# Nanobody variants against a DUF5619 domain-containing protein

The target is a DUF5619 domain-containing protein from Pseudomonadota.

Target sequence: MKIHRIASTGTAPDFDAALKRASAVADGQLGENMLLSWYDRERDLESPAHASECHVGCPTRGYWDYALNRGGALAVDFDDGRFVFCFRPLGDFAPPQ

Starting nanobody, numbered sequentially along the chain: EVQLVESGGGLVQPGGSLTLSCAASGFTVSDYNMAWYRQAPGKKRELVAGIMLLDIKSYADSVKGRFTISRDNAKNSVYLQMNSLRAEDTAVYYCAADLYDPRRGDFEEYWGQGTLVTVSS

Predicted complex (target, then binder):
Amino acid sequence: MKIHRIASTGTAPDFDAALKRASAVADGQLGENMLLSWYDRERDLESPAHASECHVGCPTRGYWDYALNRGGALAVDFDDGRFVFCFRPLGDFAPPQ
Amino acid sequence: EVQLVESGGGLVQPGGSLTLSCAASGFTVSDYNMAWYRQAPGKKRELVAGIMLLDIKSYADSVKGRFTISRDNAKNSVYLQMNSLRAEDTAVYYCAADLYDPRRGDFEEYWGQGTLVTVSS
Repeated sequence: MKIHRIASTGTAPDFDAALKRASAVADGQLGENMLLSWYDRERDLESPAHASECHVGCPTRGYWDYALNRGGALAVDFDDGRFVFCFRPLGDFAPPQ
Repeated sequence: EVQLVESGGGLVQPGGSLTLSCAASGFTVSDYNMAWYRQAPGKKRELVAGIMLLDIKSYADSVKGRFTISRDNAKNSVYLQMNSLRAEDTAVYYCAADLYDPRRGDFEEYWGQGTLVTVSS
């Protein structure tokens, strides 16, 4: 997955603001796209919910592996993993199997 | 046992509205990515709408502003509200869920049998 990193230079965005900005980045880089997974470090939440089964001692976090295995092409990363949003381009009927 | 049962399809005139329902069993709909797909005759199956944790929603450009995905956690169900229907919306509509299998350490996709929507004069 390509990583687009964003560093806050003033007031850091909340989750909703970060998602809106990440979606704009994905629109620009992928065209029509789908959000596959995300991580919120402050709330220790990730989507899909069961992607969090391996938080410790794993080579990667569950939200990352989920997206990677479903054709994820872009991760938008705020403040070194404070928020991470993983996207794939749309163009095929290639839902996860 | 995981099951997805779609209902609410039928014949409707152009400009009309229809609500599709997907009743889920064997898992909790709020925990997973849920989606509606459709397949028109002679075409590939396409994503229509998706809903994620915290009710984060996505839509295909062709249905934005006309279709709304939602869920009711008390009924363990997902809905697709379709307004301003067009002939191009004629398709079999499928409910889908991407569920975690701890035995495999990965997600597996489950599909309903589909419900037919026909938009015709």

Nothing here is measured by experiment; all structures and binding effects are computational predictions.

1. Do I56V, Y100W and D106S together make this a better or a worse binder? Neither; predicted binding stays comparable. The changes trim a hydrophobic side chain in CDR2, and enlarge a ring and remove a charge in CDR3. Neither design is placed reliably on the target, so contacts cannot explain the result. The start remains the incumbent, the best design so far and the basis for the next round.

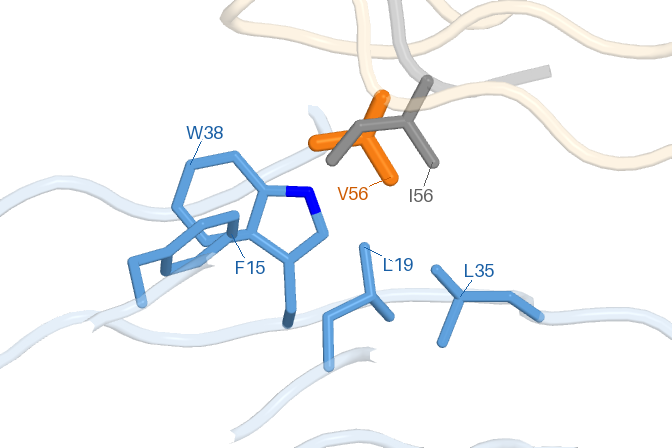
Binder change I56V, with the old side chain gray, the new one orange, and target F15, L19, L35 and W38 blue. These views use one predicted model apiece and draw its polar contacts as dashes; only those that persist from model to model count as bonds in the text.

2. Is the variant with D31V, D98L and E109I worse at binding than the incumbent? Yes, it is predicted to be worse. Acidic residues in CDR1 and CDR3 become hydrophobic, giving up their capacity for salt bridges. With no dependable binding geometry, and all changes made at once, none can be singled out. All are dropped.

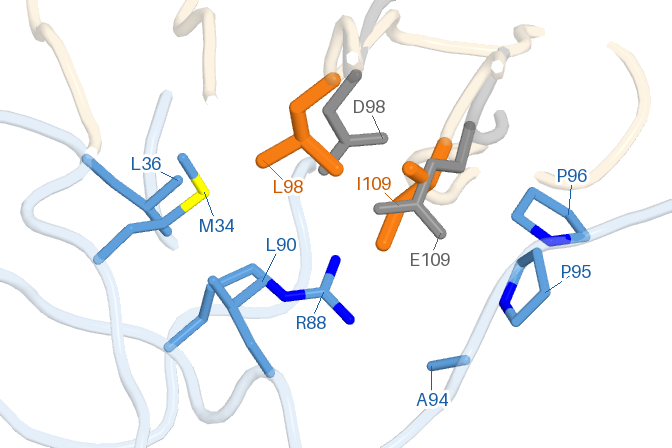
D98L and E109I with target M34, L36, R88, L90 and P95, the old binder laid onto the new pose.

3. If E109W goes in alone, does binding go down? No, predicted binding holds steady. The new CDR3 tryptophan only grazes target R70. A large ring generally pays off when it is buried, and such a glancing contact probably offers little. The binder keeps E109.

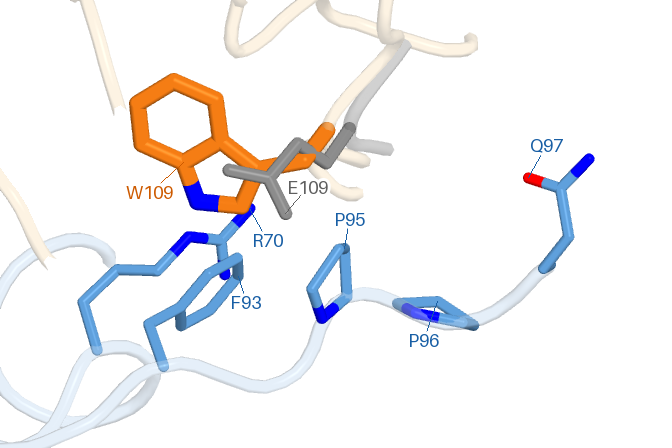
E109W with target R70, F93, P95, P96 and Q97.

4. Does D31L make a better or a worse binder? Neither; the two are computed to be comparable. The leucine in CDR1 just brushes target A49, which suggests that it finds no hydrophobic pocket to fill. The change is set aside.

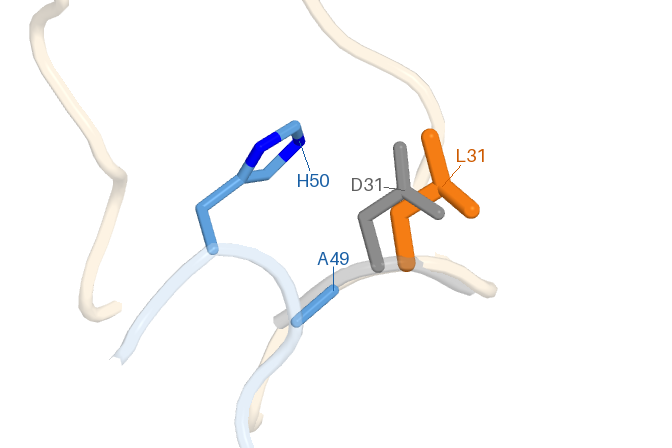
D31L with target A49 and H50.

5. Is the N33E variant worse at binding than the incumbent? No, they are predicted to be comparable. A neutral amide in CDR1 becomes a longer, negatively charged side chain. The binder's placement is uncertain both before and after, so there is no structural explanation, and N33 stays.

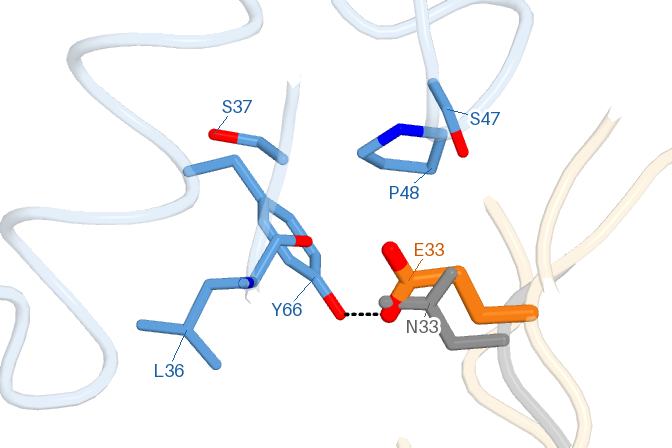
N33E with target L36, S37, S47, P48 and Y66.

6. With Y100W by itself, does binding go down? No, it is expected to hold steady. The CDR3 tryptophan rests against target H50 and hydrogen-bonds to target E53. Both contacts suit an indole, with its broad face and NH donor, yet they bring no clear advantage. The incumbent is unchanged.

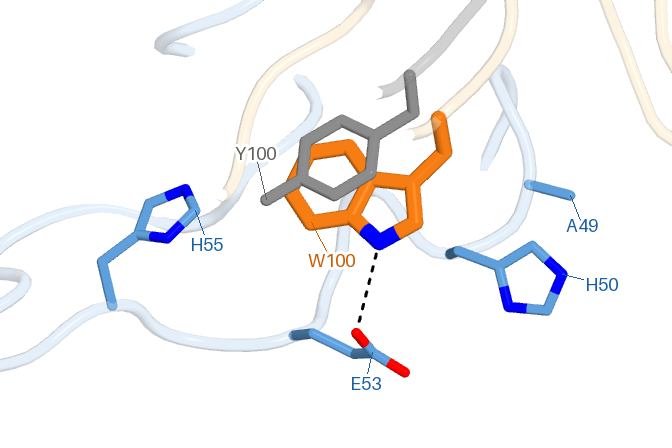
Y100W with target A49, H50, E53 and H55.

7. Does Y32F turn this into a better or a worse binder? Neither; modelled binding is about the same. The change removes only the hydroxyl from a CDR1 ring. Neither version has a trustworthy placement from which to judge that group's role, and the start stands.

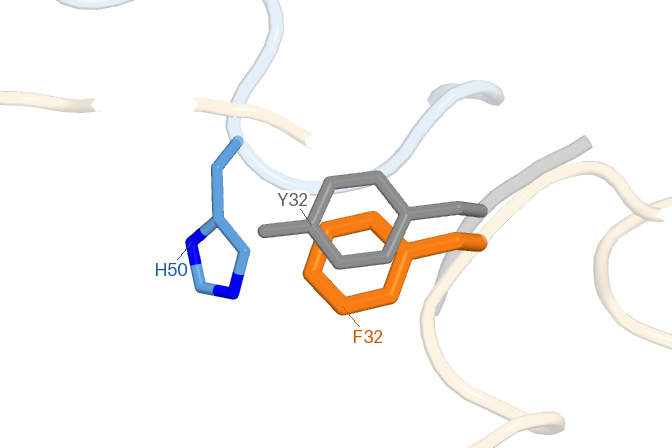
Y32F with target H50.

8. Is the S58N variant worse at binding than the incumbent? No, it is predicted to be far better. Where the serine design has no settled placement, N58 in CDR2 lies against target M34 and L35 and hydrogen-bonds to the L35 backbone. The amide plausibly reaches a part of this strand that serine is too short to engage. S58N is carried forward.

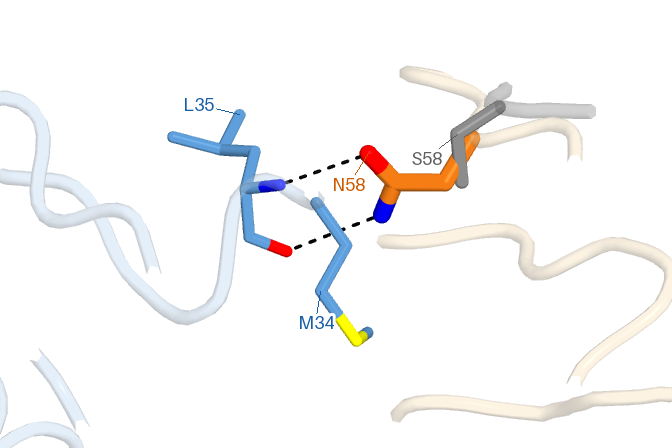
S58N with target M34 and L35.

9. If I56Y is introduced, does binding go down? Yes, predicted binding drops. I56 in CDR2 sits on a hydrophobic patch formed by target F15, L19 and W38. Tyrosine keeps those partners and adds a hydrogen bond to target D16, but binder L54 loses its contact with W38. The larger ring may disturb neighbouring packing by more than the new bond repays. I56 stays.

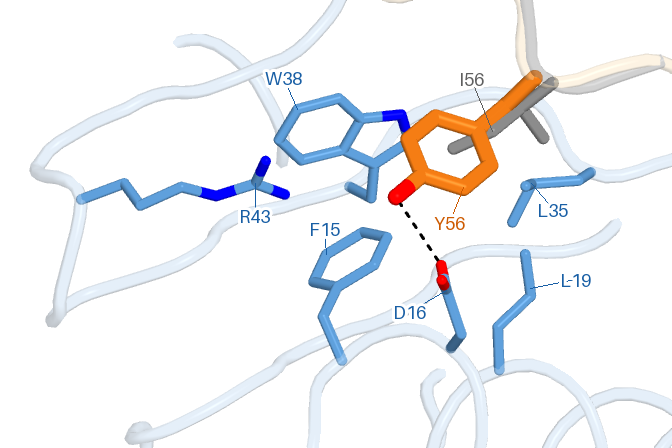
I56Y with target F15, D16, L19 and W38.

10. Do L54F, N58S and D106H make a better or a worse binder? A far worse one, by prediction. In the incumbent, CDR2 residue L54 touches target W38, N58 holds the target strand at L35, and D106 in CDR3 forms a salt bridge with target R70. The variant can no longer be placed reliably. Undoing round 8 could be enough to explain this, so the effects of L54F and D106H remain unknown. None is kept.

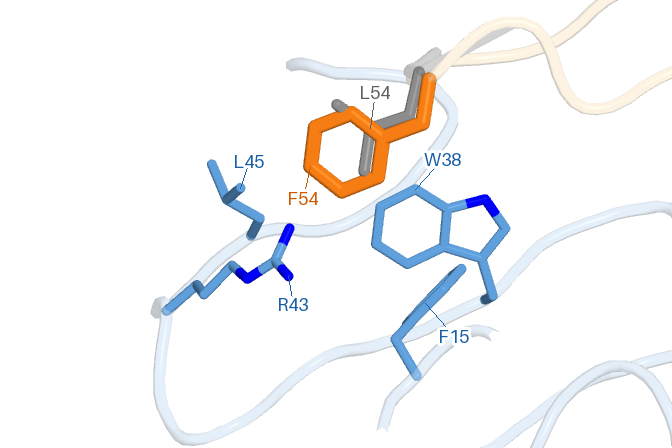
L54F with target F15, W38, R43 and L45.

11. Is the D31Y variant worse at binding than the incumbent? No, they are computed to be comparable. D31 hardly reaches target A49, whereas Y31 makes a backbone-to-backbone hydrogen bond with it. Binder N33 also gains a bond to the backbone of target L36. Neither bond uses the new ring, which fits the inference from round 4 that this side chain matters little. D31 remains.

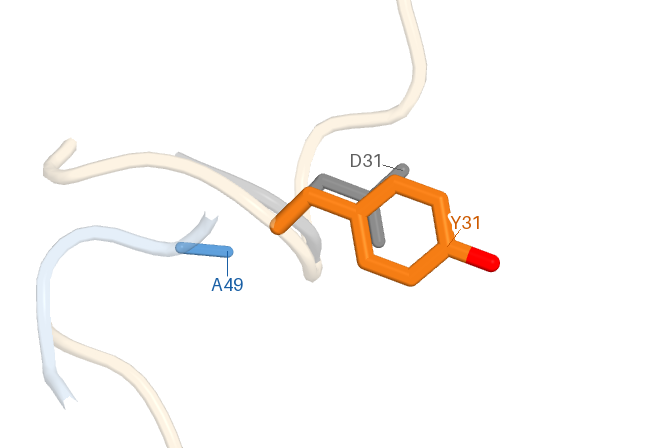
D31Y with target A49.

12. With N58L, does binding go down? Yes, it is predicted to fall steeply. The contacts with target M34 and L35 give way to an uncertain placement. Leucine is close to asparagine in size, but its side chain cannot hydrogen-bond. Taken with the serine result, this suggests that the position needs both reach and a polar tip. N58 is retained.

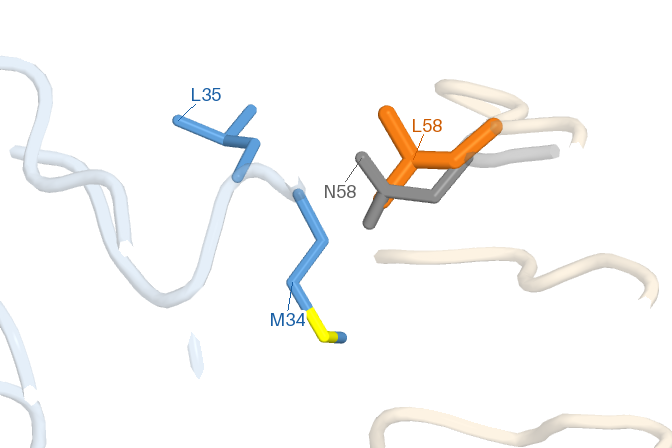
N58L with target M34 and L35.

13. Does Y32Q make a better or a worse binder? A better binder, according to the prediction. Y32 leans on target H50, while Q32 has no lasting contact with the target. Meanwhile, its neighbour N33 gains packing against target P48. Removing the ring may let CDR1 settle more favorably, though the contacts explain the gain only in part. Y32Q joins the incumbent.

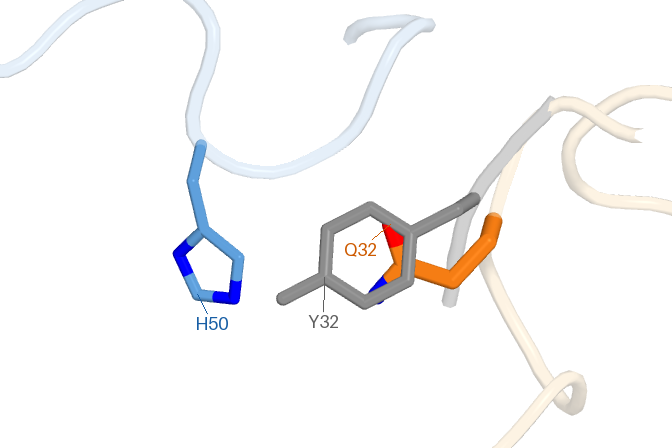
Y32Q with target H50.

14. Is the variant with N33M, L53R and Y100W worse at binding than the incumbent? No, it is predicted to be better. M33 gives up asparagine's hydrogen bond to target S47 but touches Y66 as well as P48, rings that suit a flexible, nonpolar chain. In CDR2, position 53 leaves target W38: the arginine lies along S47 and A49, hydrogen-bonds to the E46 backbone, and bonds to S47 through its own backbone. The ring at binder position 100 moves from target E53 to H50. This round cannot divide the credit, and all three changes are carried forward.

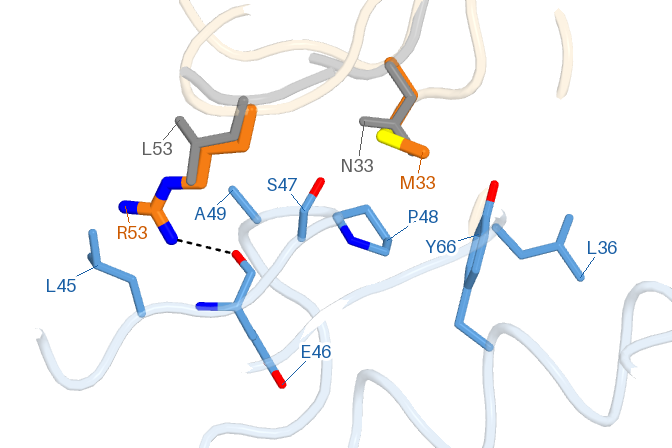
L53R and N33M with target E46, S47, P48, A49 and Y66.

15. If R53L is introduced alone, does binding go down? Yes, modelled binding drops. Leucine returns to target W38 and gives up the contacts with E46, S47 and A49, while binder M52 loses its packing on target S37. This reversal isolates a contribution from R53, probably because a long side chain with hydrogen-bond donors suits the exposed target backbone. R53 stays.

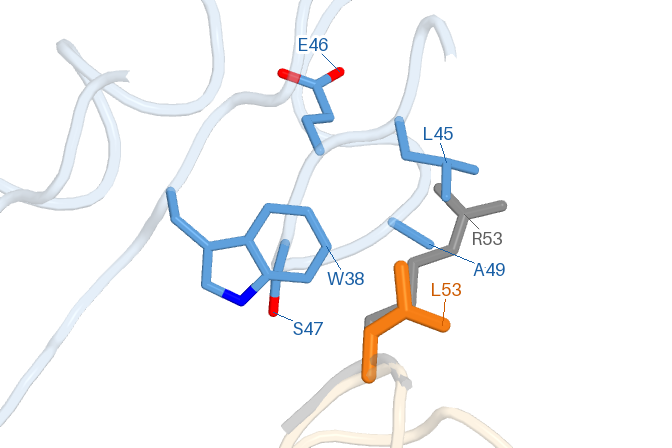
R53L with target W38, E46, S47 and A49.

16. Do R53L, W100Y and D106T make a better or a worse binder? A worse one is predicted. L53 touches target W38 and S47 without the arginine's hydrogen bonds, and binder M52 again loses target S37. Y100 only skims target H50, and the neutral T106 forfeits the salt bridge to target R70. Since R53L is unfavorable alone, any cost of the other two is unresolved. The incumbent stands.

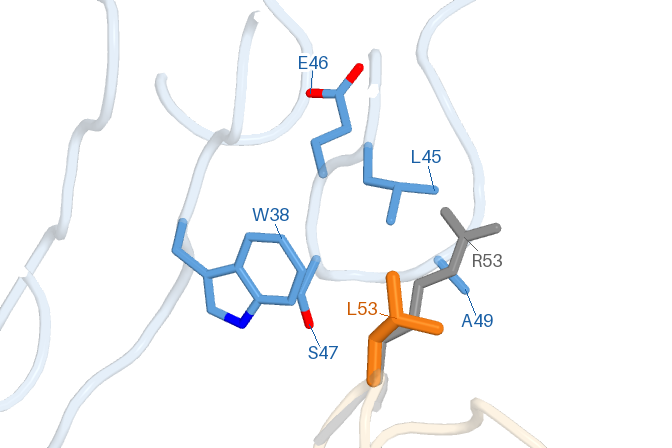
R53L with target W38, L45, E46, S47 and A49.

17. Is the variant with M33F, R53H and K57T worse at binding than the incumbent? Yes, it is computed to be far worse. F33 contacts target M34 in place of P48 and Y66, and binder M52 trades target S37 for L36. H53 preserves the arginine's contacts, while CDR2 position 57 has no lasting partner either way. A rigid ring fitting poorly at 33 is a plausible cause, but it is not isolated, and the loss of positive charge at 53 and 57 may also matter. All are discarded.

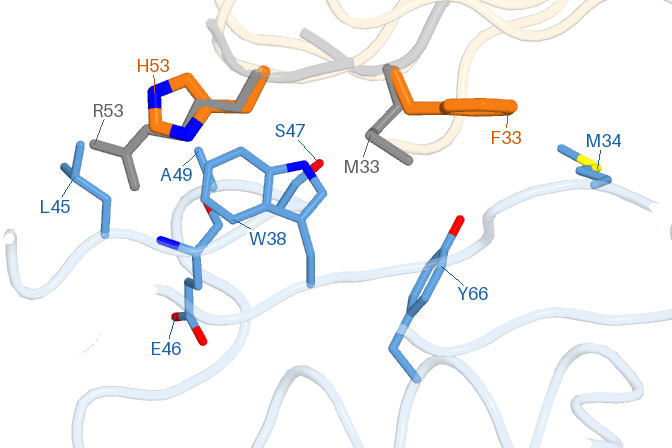
R53H and M33F with target M34, E46, S47, A49 and Y66.

18. With F107L, does binding go down? Yes, predicted binding drops sharply. F107 in CDR3 nestles against target P48, A51 and Y66. Leucine keeps P48 and Y66 but loses A51, and a new hydrogen bond from its backbone to target R70 does not compensate. The broad, flat ring probably fills this site better than a smaller, branched side chain. F107 is retained.

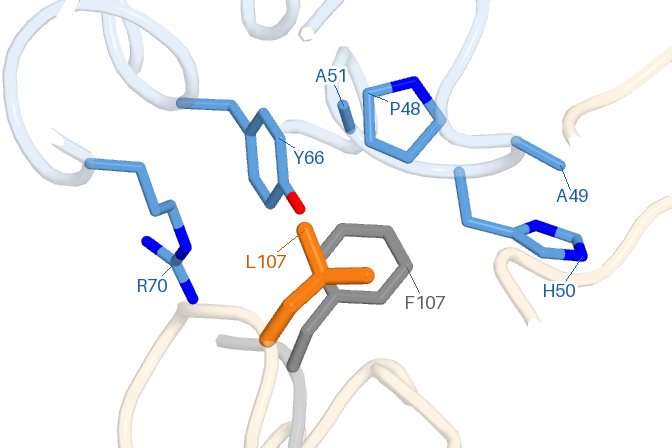
F107L with target P48, A51, Y66 and R70.

The best design overall comes from round 14. It carries Y32Q, N33M, L53R, S58N and Y100W, has a confidently modelled interface, and is predicted to bind far better than the start.

Final sequence: EVQLVESGGGLVQPGGSLTLSCAASGFTVSDQMMAWYRQAPGKKRELVAGIMRLDIKNYADSVKGRFTISRDNAKNSVYLQMNSLRAEDTAVYYCAADLWDPRRGDFEEYWGQGTLVTVSS

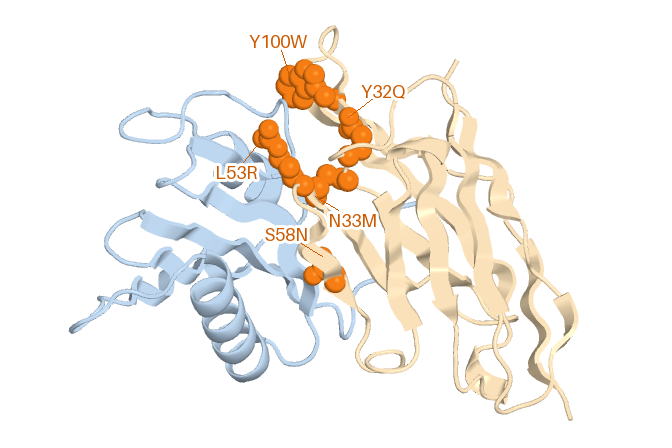
The whole final complex, with the target pale blue, the binder pale orange, and side chains that differ from the start as orange spheres.

Against this target, the predictions favor a CDR2 that combines hydrogen bonds to the target backbone with compact hydrophobic packing. The clearest preference is asparagine at binder position 58, bonded to target L35. Arginine is favored over leucine at 53, alongside target E46 to A49. Nearby, binder M52, L54 and I56 gather around target W38, with I56 also covering F15 and L19.

Around target P48 and Y66, the predictions strongly favor phenylalanine over leucine at binder position 107. Binder M33 shares that surface and W100 meets target H50, although both enter the design only as part of a group. Glutamine is preferred to tyrosine at 32, apparently for indirect reasons. The acidic binder residues D98 and D106 pair with target R70, and framework residues Y37 and L47 touch target P95 and M34 respectively, but none of these is tested alone.

The predictions disfavor serine or leucine at 58, leucine at 53 or 107, tyrosine at 56, and the combination of M33F, R53H and K57T. They show little to gain from hydrophobic bulk at 31 or 109. An added hydrogen bond is not enough in itself: at both 56 and 107, one arrives together with lost packing, and predicted binding falls.